# Fitting a minibinder to the strands of a BsuPI domain

The target is a bacterial intracellular proteinase inhibitor BsuPI domain-containing protein, or one domain of it: MLTGYLFSQEGRPFEITVTPRYVDEKRIVVNVQLTNLTNKPLDYLEGFLLERSSSRKLLDEKRVVLTAGYEPSLETGFASTKSMSYEVSKGKPNTYEFVISKLKFFGESKIFTWHPKAGYIRIE

The starting design is a helical minibinder of 64 residues: MTLKEVLKKFDVELLRLIGRDAPDDSEIAEKLGISEEIVKELKKLYKESKGISFDDAVEKIKNQ

The site lies mostly on β-strands. Binder helix 2 crosses target F48, S101, T113 and H115 and meets the charges of target R52, E61 and E97. The following loop and helix 3 run along target A118 to I123, while helix 5 and the loop before it reach target R52, K57, L58 and D60. All structures and binding effects here are computed, not measured.

## Along the strands and around target I121

The first mutant is K31A. Binder K31, in helix 3, hydrogen-bonds to the backbone of target A118 and Y120 and rests against I121. The mutation is predicted to impair binding. No reliable bound arrangement emerges, probably because alanine lacks both lysine's reach and its amino group.

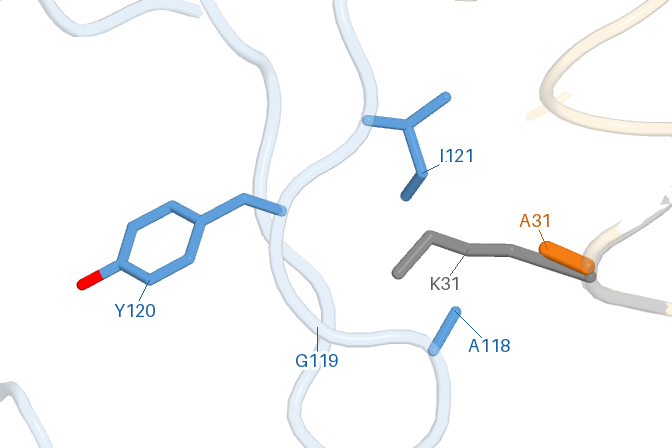
K31A overlaid on the earlier pose near target A118, Y120 and I121, with the old side chain gray, the new one orange and target residues blue. Here and below, any dashes link polar atoms that lie close in one sampled model; the discussion ignores those that don't recur across predictions.

Next, again on the starting design, come V12A, P23N and D56E. Binder V12 has no steady partner, P23 lies against target I121, and D56 pairs with target K57. The combination is computed to be strongly unfavorable. Its placement is uncertain, and no single mutation can be blamed.

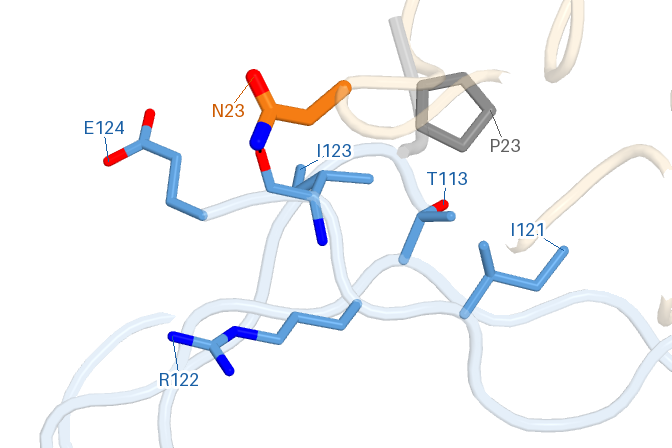
P23N near target T113, I121 and I123.

E27R, I28M and I52L alter binder residues that touch, respectively, target R122, target I121, and target L58 and D60. Together they are predicted to impair binding. Binder M28 and L52 keep their partners, and L52 adds target L59, but R27 puts a positive charge beside target R122. Repulsion may explain why binder D24 loses its backbone hydrogen bond to that arginine.

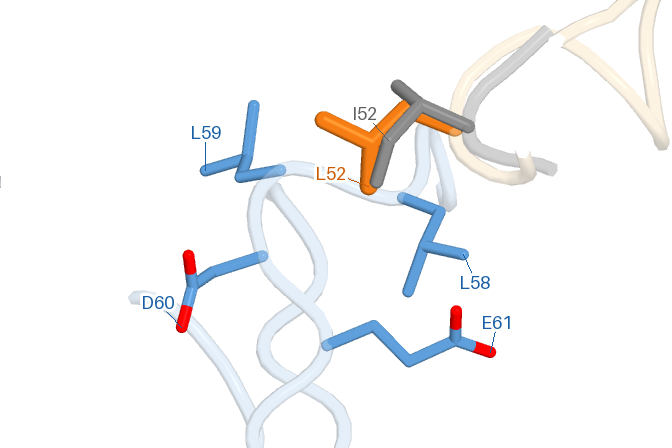
I52L beside target L58, L59 and D60.

## Helix 2 and the flanking contacts

L17T shortens a helix 2 leucine that lies against target T113 and H115. It is computed to be roughly neutral and is not kept. Threonine touches only target T113, and binder R16 loses its salt bridge to target E61. New links from binder D11 to target K117 and binder D21 to target T113 may compensate.

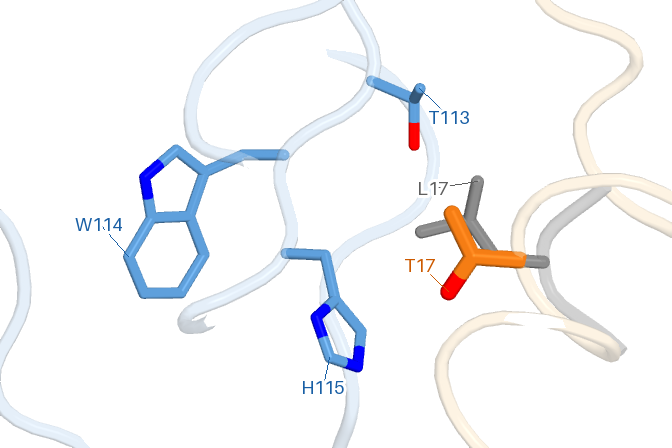
L17T beside target T113, W114 and H115.

In the mutant D21E, I28E and D56T, the original binder residues hydrogen-bond to target S101, cover target I121 and pair with target K57, in that order. The set is predicted to impair binding. The binder cannot be placed reliably; setting a carboxylate against hydrophobic target I121 is one plausible cost.

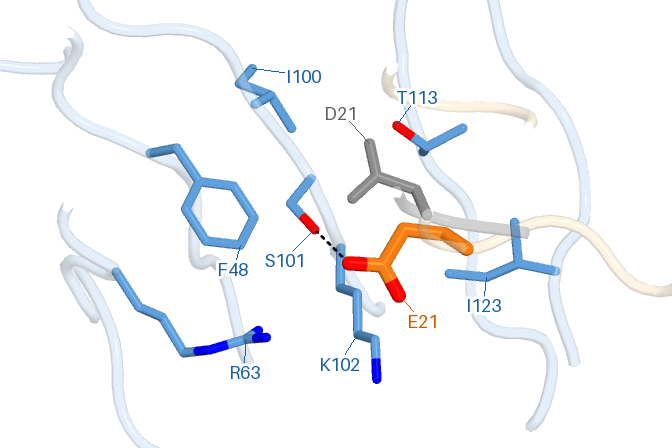
D21E among target F48, S101, K102 and T113.

E13S, K31V and D55F replace binder E13 and D55, both salt-bridged to target R52, along with the lysine that bonds to the target backbone. This mutant is computed to be strongly unfavorable. It yields no trustworthy complex, perhaps because so much polar anchoring goes at once.

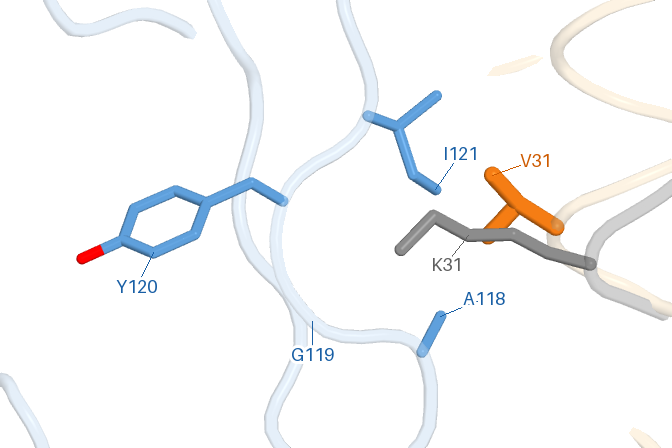
K31V beside target A118, Y120 and I121.

D11F, L14Y and R16F put aromatic rings at the start of helix 2. Binder D11 grazes target H115, L14 leans on that histidine, and R16 pairs with target E61 while sitting near target R52. The mutations are predicted to impair binding severely. With the pose unresolved, crowding by the rings is only a guess.

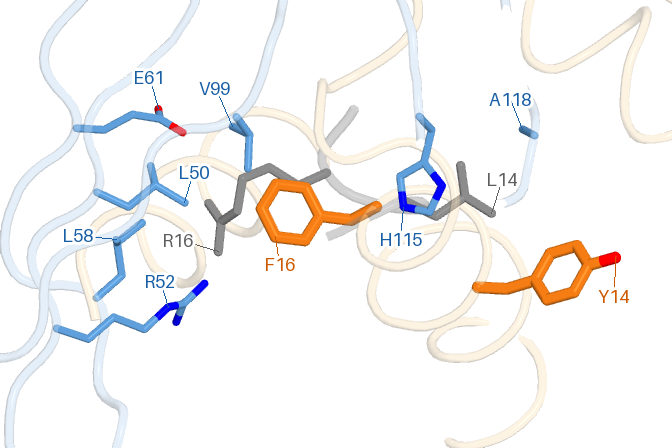
R16F and L14Y overlaid on the earlier pose near target R52, E61 and H115.

P23D changes only the binder loop proline that rests on target I121. The substitution is computed to be strongly unfavorable, and no dependable pose remains. Proline's ring restricts the backbone, so the loop probably loses its shape as well as a nonpolar contact.

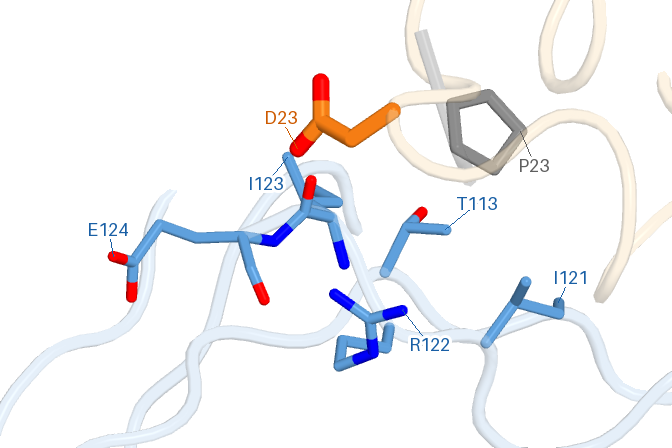
P23D overlaid on the earlier pose near target I121, I123 and E124.

L17I swaps the leucine against target T113 and H115 for its isomer. This is predicted to impair binding. Those contacts survive, but binder P23 shifts from target I121 to I123, D21 sits less snugly on target S101, and R16 releases target E61. Threonine is also β-branched and loses the same salt bridge, so neither feature alone explains the result.

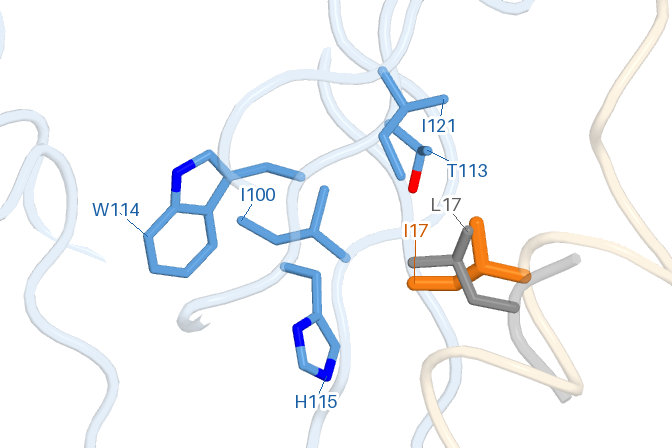
L17I among target T113, H115 and I121.

## The charges around target R52 and R122

A22V, K31I and D56N alter a faint contact with target I123, the bonds to the backbone of target A118 and Y120, and the salt bridge to target K57. The trio is computed to be unfavorable. Its binding mode is unclear, though isoleucine, like alanine and valine, cannot supply the side-chain hydrogen bonds of binder K31.

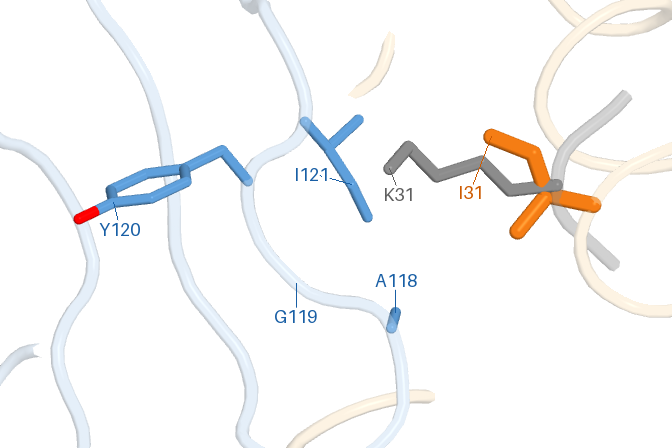
K31I beside target A118, Y120 and I121.

D24N, D55E and D56E modify binder aspartates paired with target R122, R52 and K57, respectively. These conservative changes are predicted to impair binding. No convincing pose forms; the lost charge or the longer acids could be responsible.

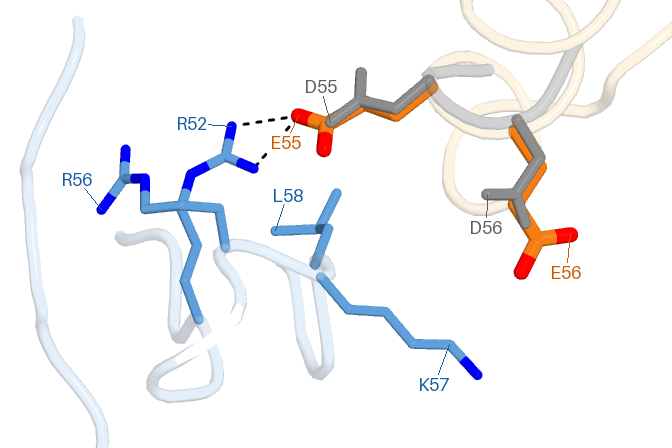
D55E and D56E near target R52 and K57.

E13N replaces a helix 2 glutamate that pairs with target R52 but also lies close to the acidic target E97. It is predicted to improve binding greatly, and this mutant becomes the best design so far. Binder N13 hydrogen-bonds to both target residues and settles against target V99. A neutral amide can donate and accept hydrogen bonds, which likely lets it serve both charges without repulsion.

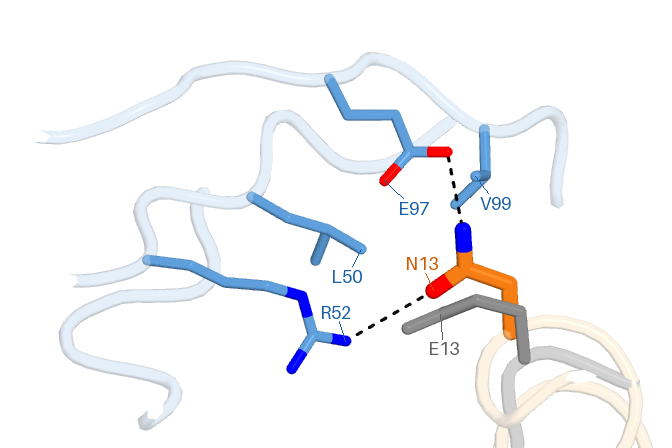
E13N among target L50, R52, E97 and V99.

## Target T113 and the strand through I123

With binder N13 carried forward, the next mutant adds L17Q, D24L and S26K. Binder L17 now touches only target T113, D24 holds target R122 by a backbone hydrogen bond and a salt bridge, and S26 has no steady partner. The combination is computed to be unfavorable. Binder Q17 bonds to target T113 and the backbone of I100 and W114, L24 lies along target R122 to E124, and K26 stays free. However, the polar links from position 24 vanish, as do those from binder R16 to target E61 and binder D21 to target S101, which may outweigh the gains.

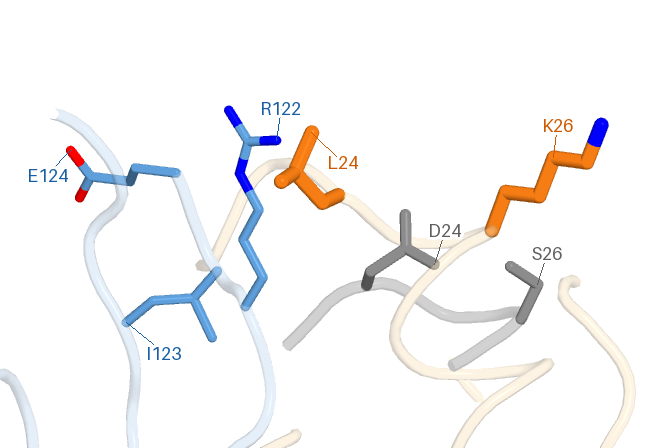
D24L and S26K near target R122, I123 and E124.

L17Q alone replaces the leucine against target T113. Binding is predicted to stay about the same, and the mutation is not kept. Glutamine hydrogen-bonds to target T113 and the W114 backbone and touches H115, perhaps just repaying the cost of burying a polar group.

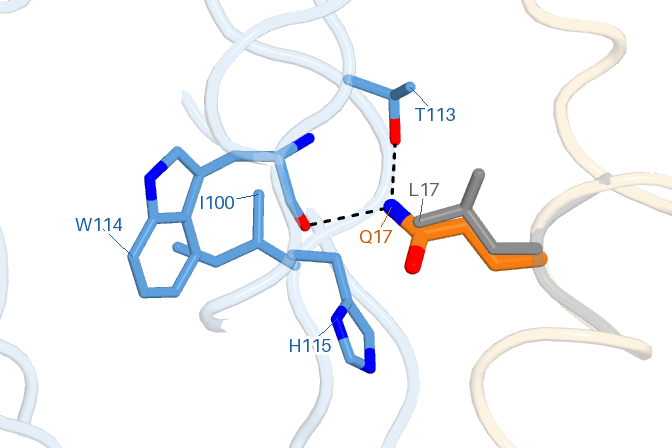
L17Q beside target T113, W114 and H115.

Another mutant combines L17Q and D24L, at the contacts with target T113 and R122, with S53D, at a helix 5 position lacking a steady partner. It is predicted to impair binding. Binder Q17 again bonds to target I100, T113 and W114, and L24 keeps the backbone bond to target R122, while D53 finds no lasting contact. The salt bridge to target R122 goes, as does binder E27's bond to its backbone, but the contacts offer no clear cause.

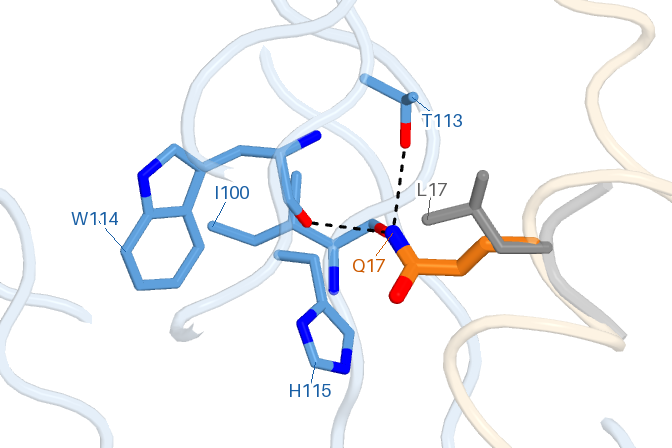
L17Q among target I100, T113, W114 and H115.

P23L puts a larger hydrophobic residue in place of the proline on target I121. It is computed to be strongly unfavorable. Leucine reaches target T113 and I121, yet binder D21 and D24 loosen against target S101 and R122. As with aspartate, the likely problem is loop geometry, which hydrophobic contact cannot restore.

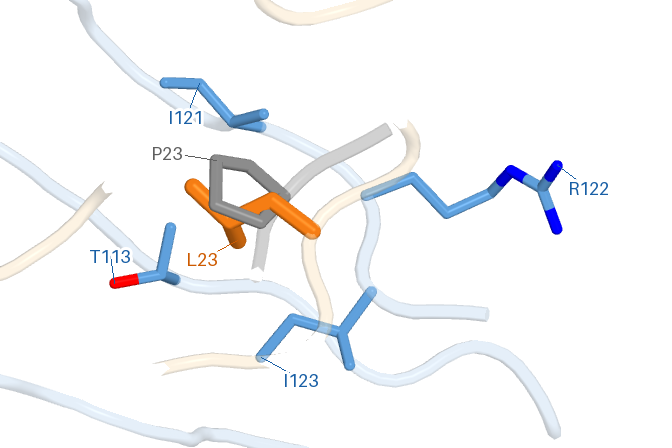
P23L near target T113, I121 and R122.

L17Q, D24L and I28V change the binder residues touching target T113, R122 and I121. Together they are predicted to improve binding, and all are kept. Binder Q17 bonds to target T113 and the backbone of I100 and W114. Binder L24 retains the backbone bond to target R122 and lies against I123, while V28 only brushes target I121. Binder L14 gains target A118 and P23 gains target T113, although E27 and K31 lose their bonds to the backbone of target R122 and A118. The smaller valine may let the binder settle differently, but I28V is never tested alone, so the credit belongs to the combination.

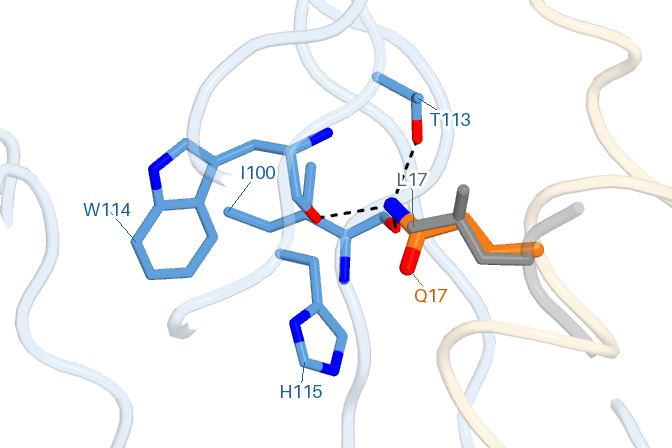
L17Q with target I100, T113, W114 and H115.

## The interface as a whole

The best design overall carries E13N, L17Q, D24L and I28V, which together are predicted to improve binding greatly over the start, with a confidently modelled interface: MTLKEVLKKFDVNLLRQIGRDAPLDSEVAEKLGISEEIVKELKKLYKESKGISFDDAVEKIKNQ

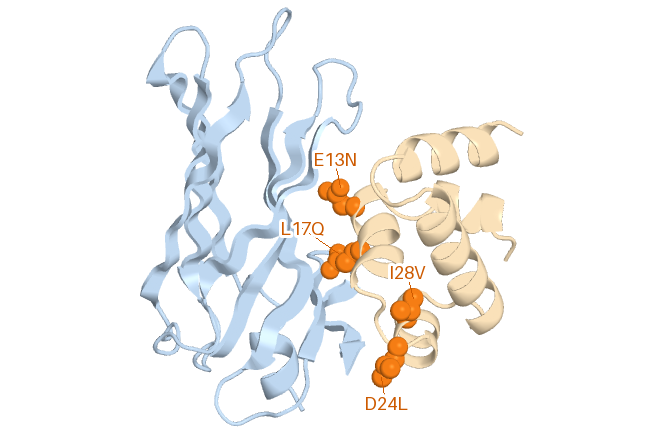
The final complex, with the target pale blue, the binder pale orange and the mutated side chains as orange spheres.

The predictions most clearly favor a neutral amide at binder position 13, between target R52 and E97, and proline at position 23, against target I121. They also favor lysine at 31 to reach the target backbone. Glutamine at 17, leucine at 24 and valine at 28 are favored as a set; the first two are computed to be unfavorable when joined instead by S26K or S53D.

The modelled interface also draws on binder R16 and R20 at target E61, D21 at target S101, D55 and D56 at target R52 and K57, and the aliphatic L14 and I52 at target H115 and L58, though none of these is tested singly. The predictions argue against an acid at binder position 13, isoleucine at 17, and replacing P23 or K31. More tentatively, since the evidence comes from combined mutations, they disfavor clustered aromatics at the start of helix 2, a positive charge beside target R122 and an acid against target I121.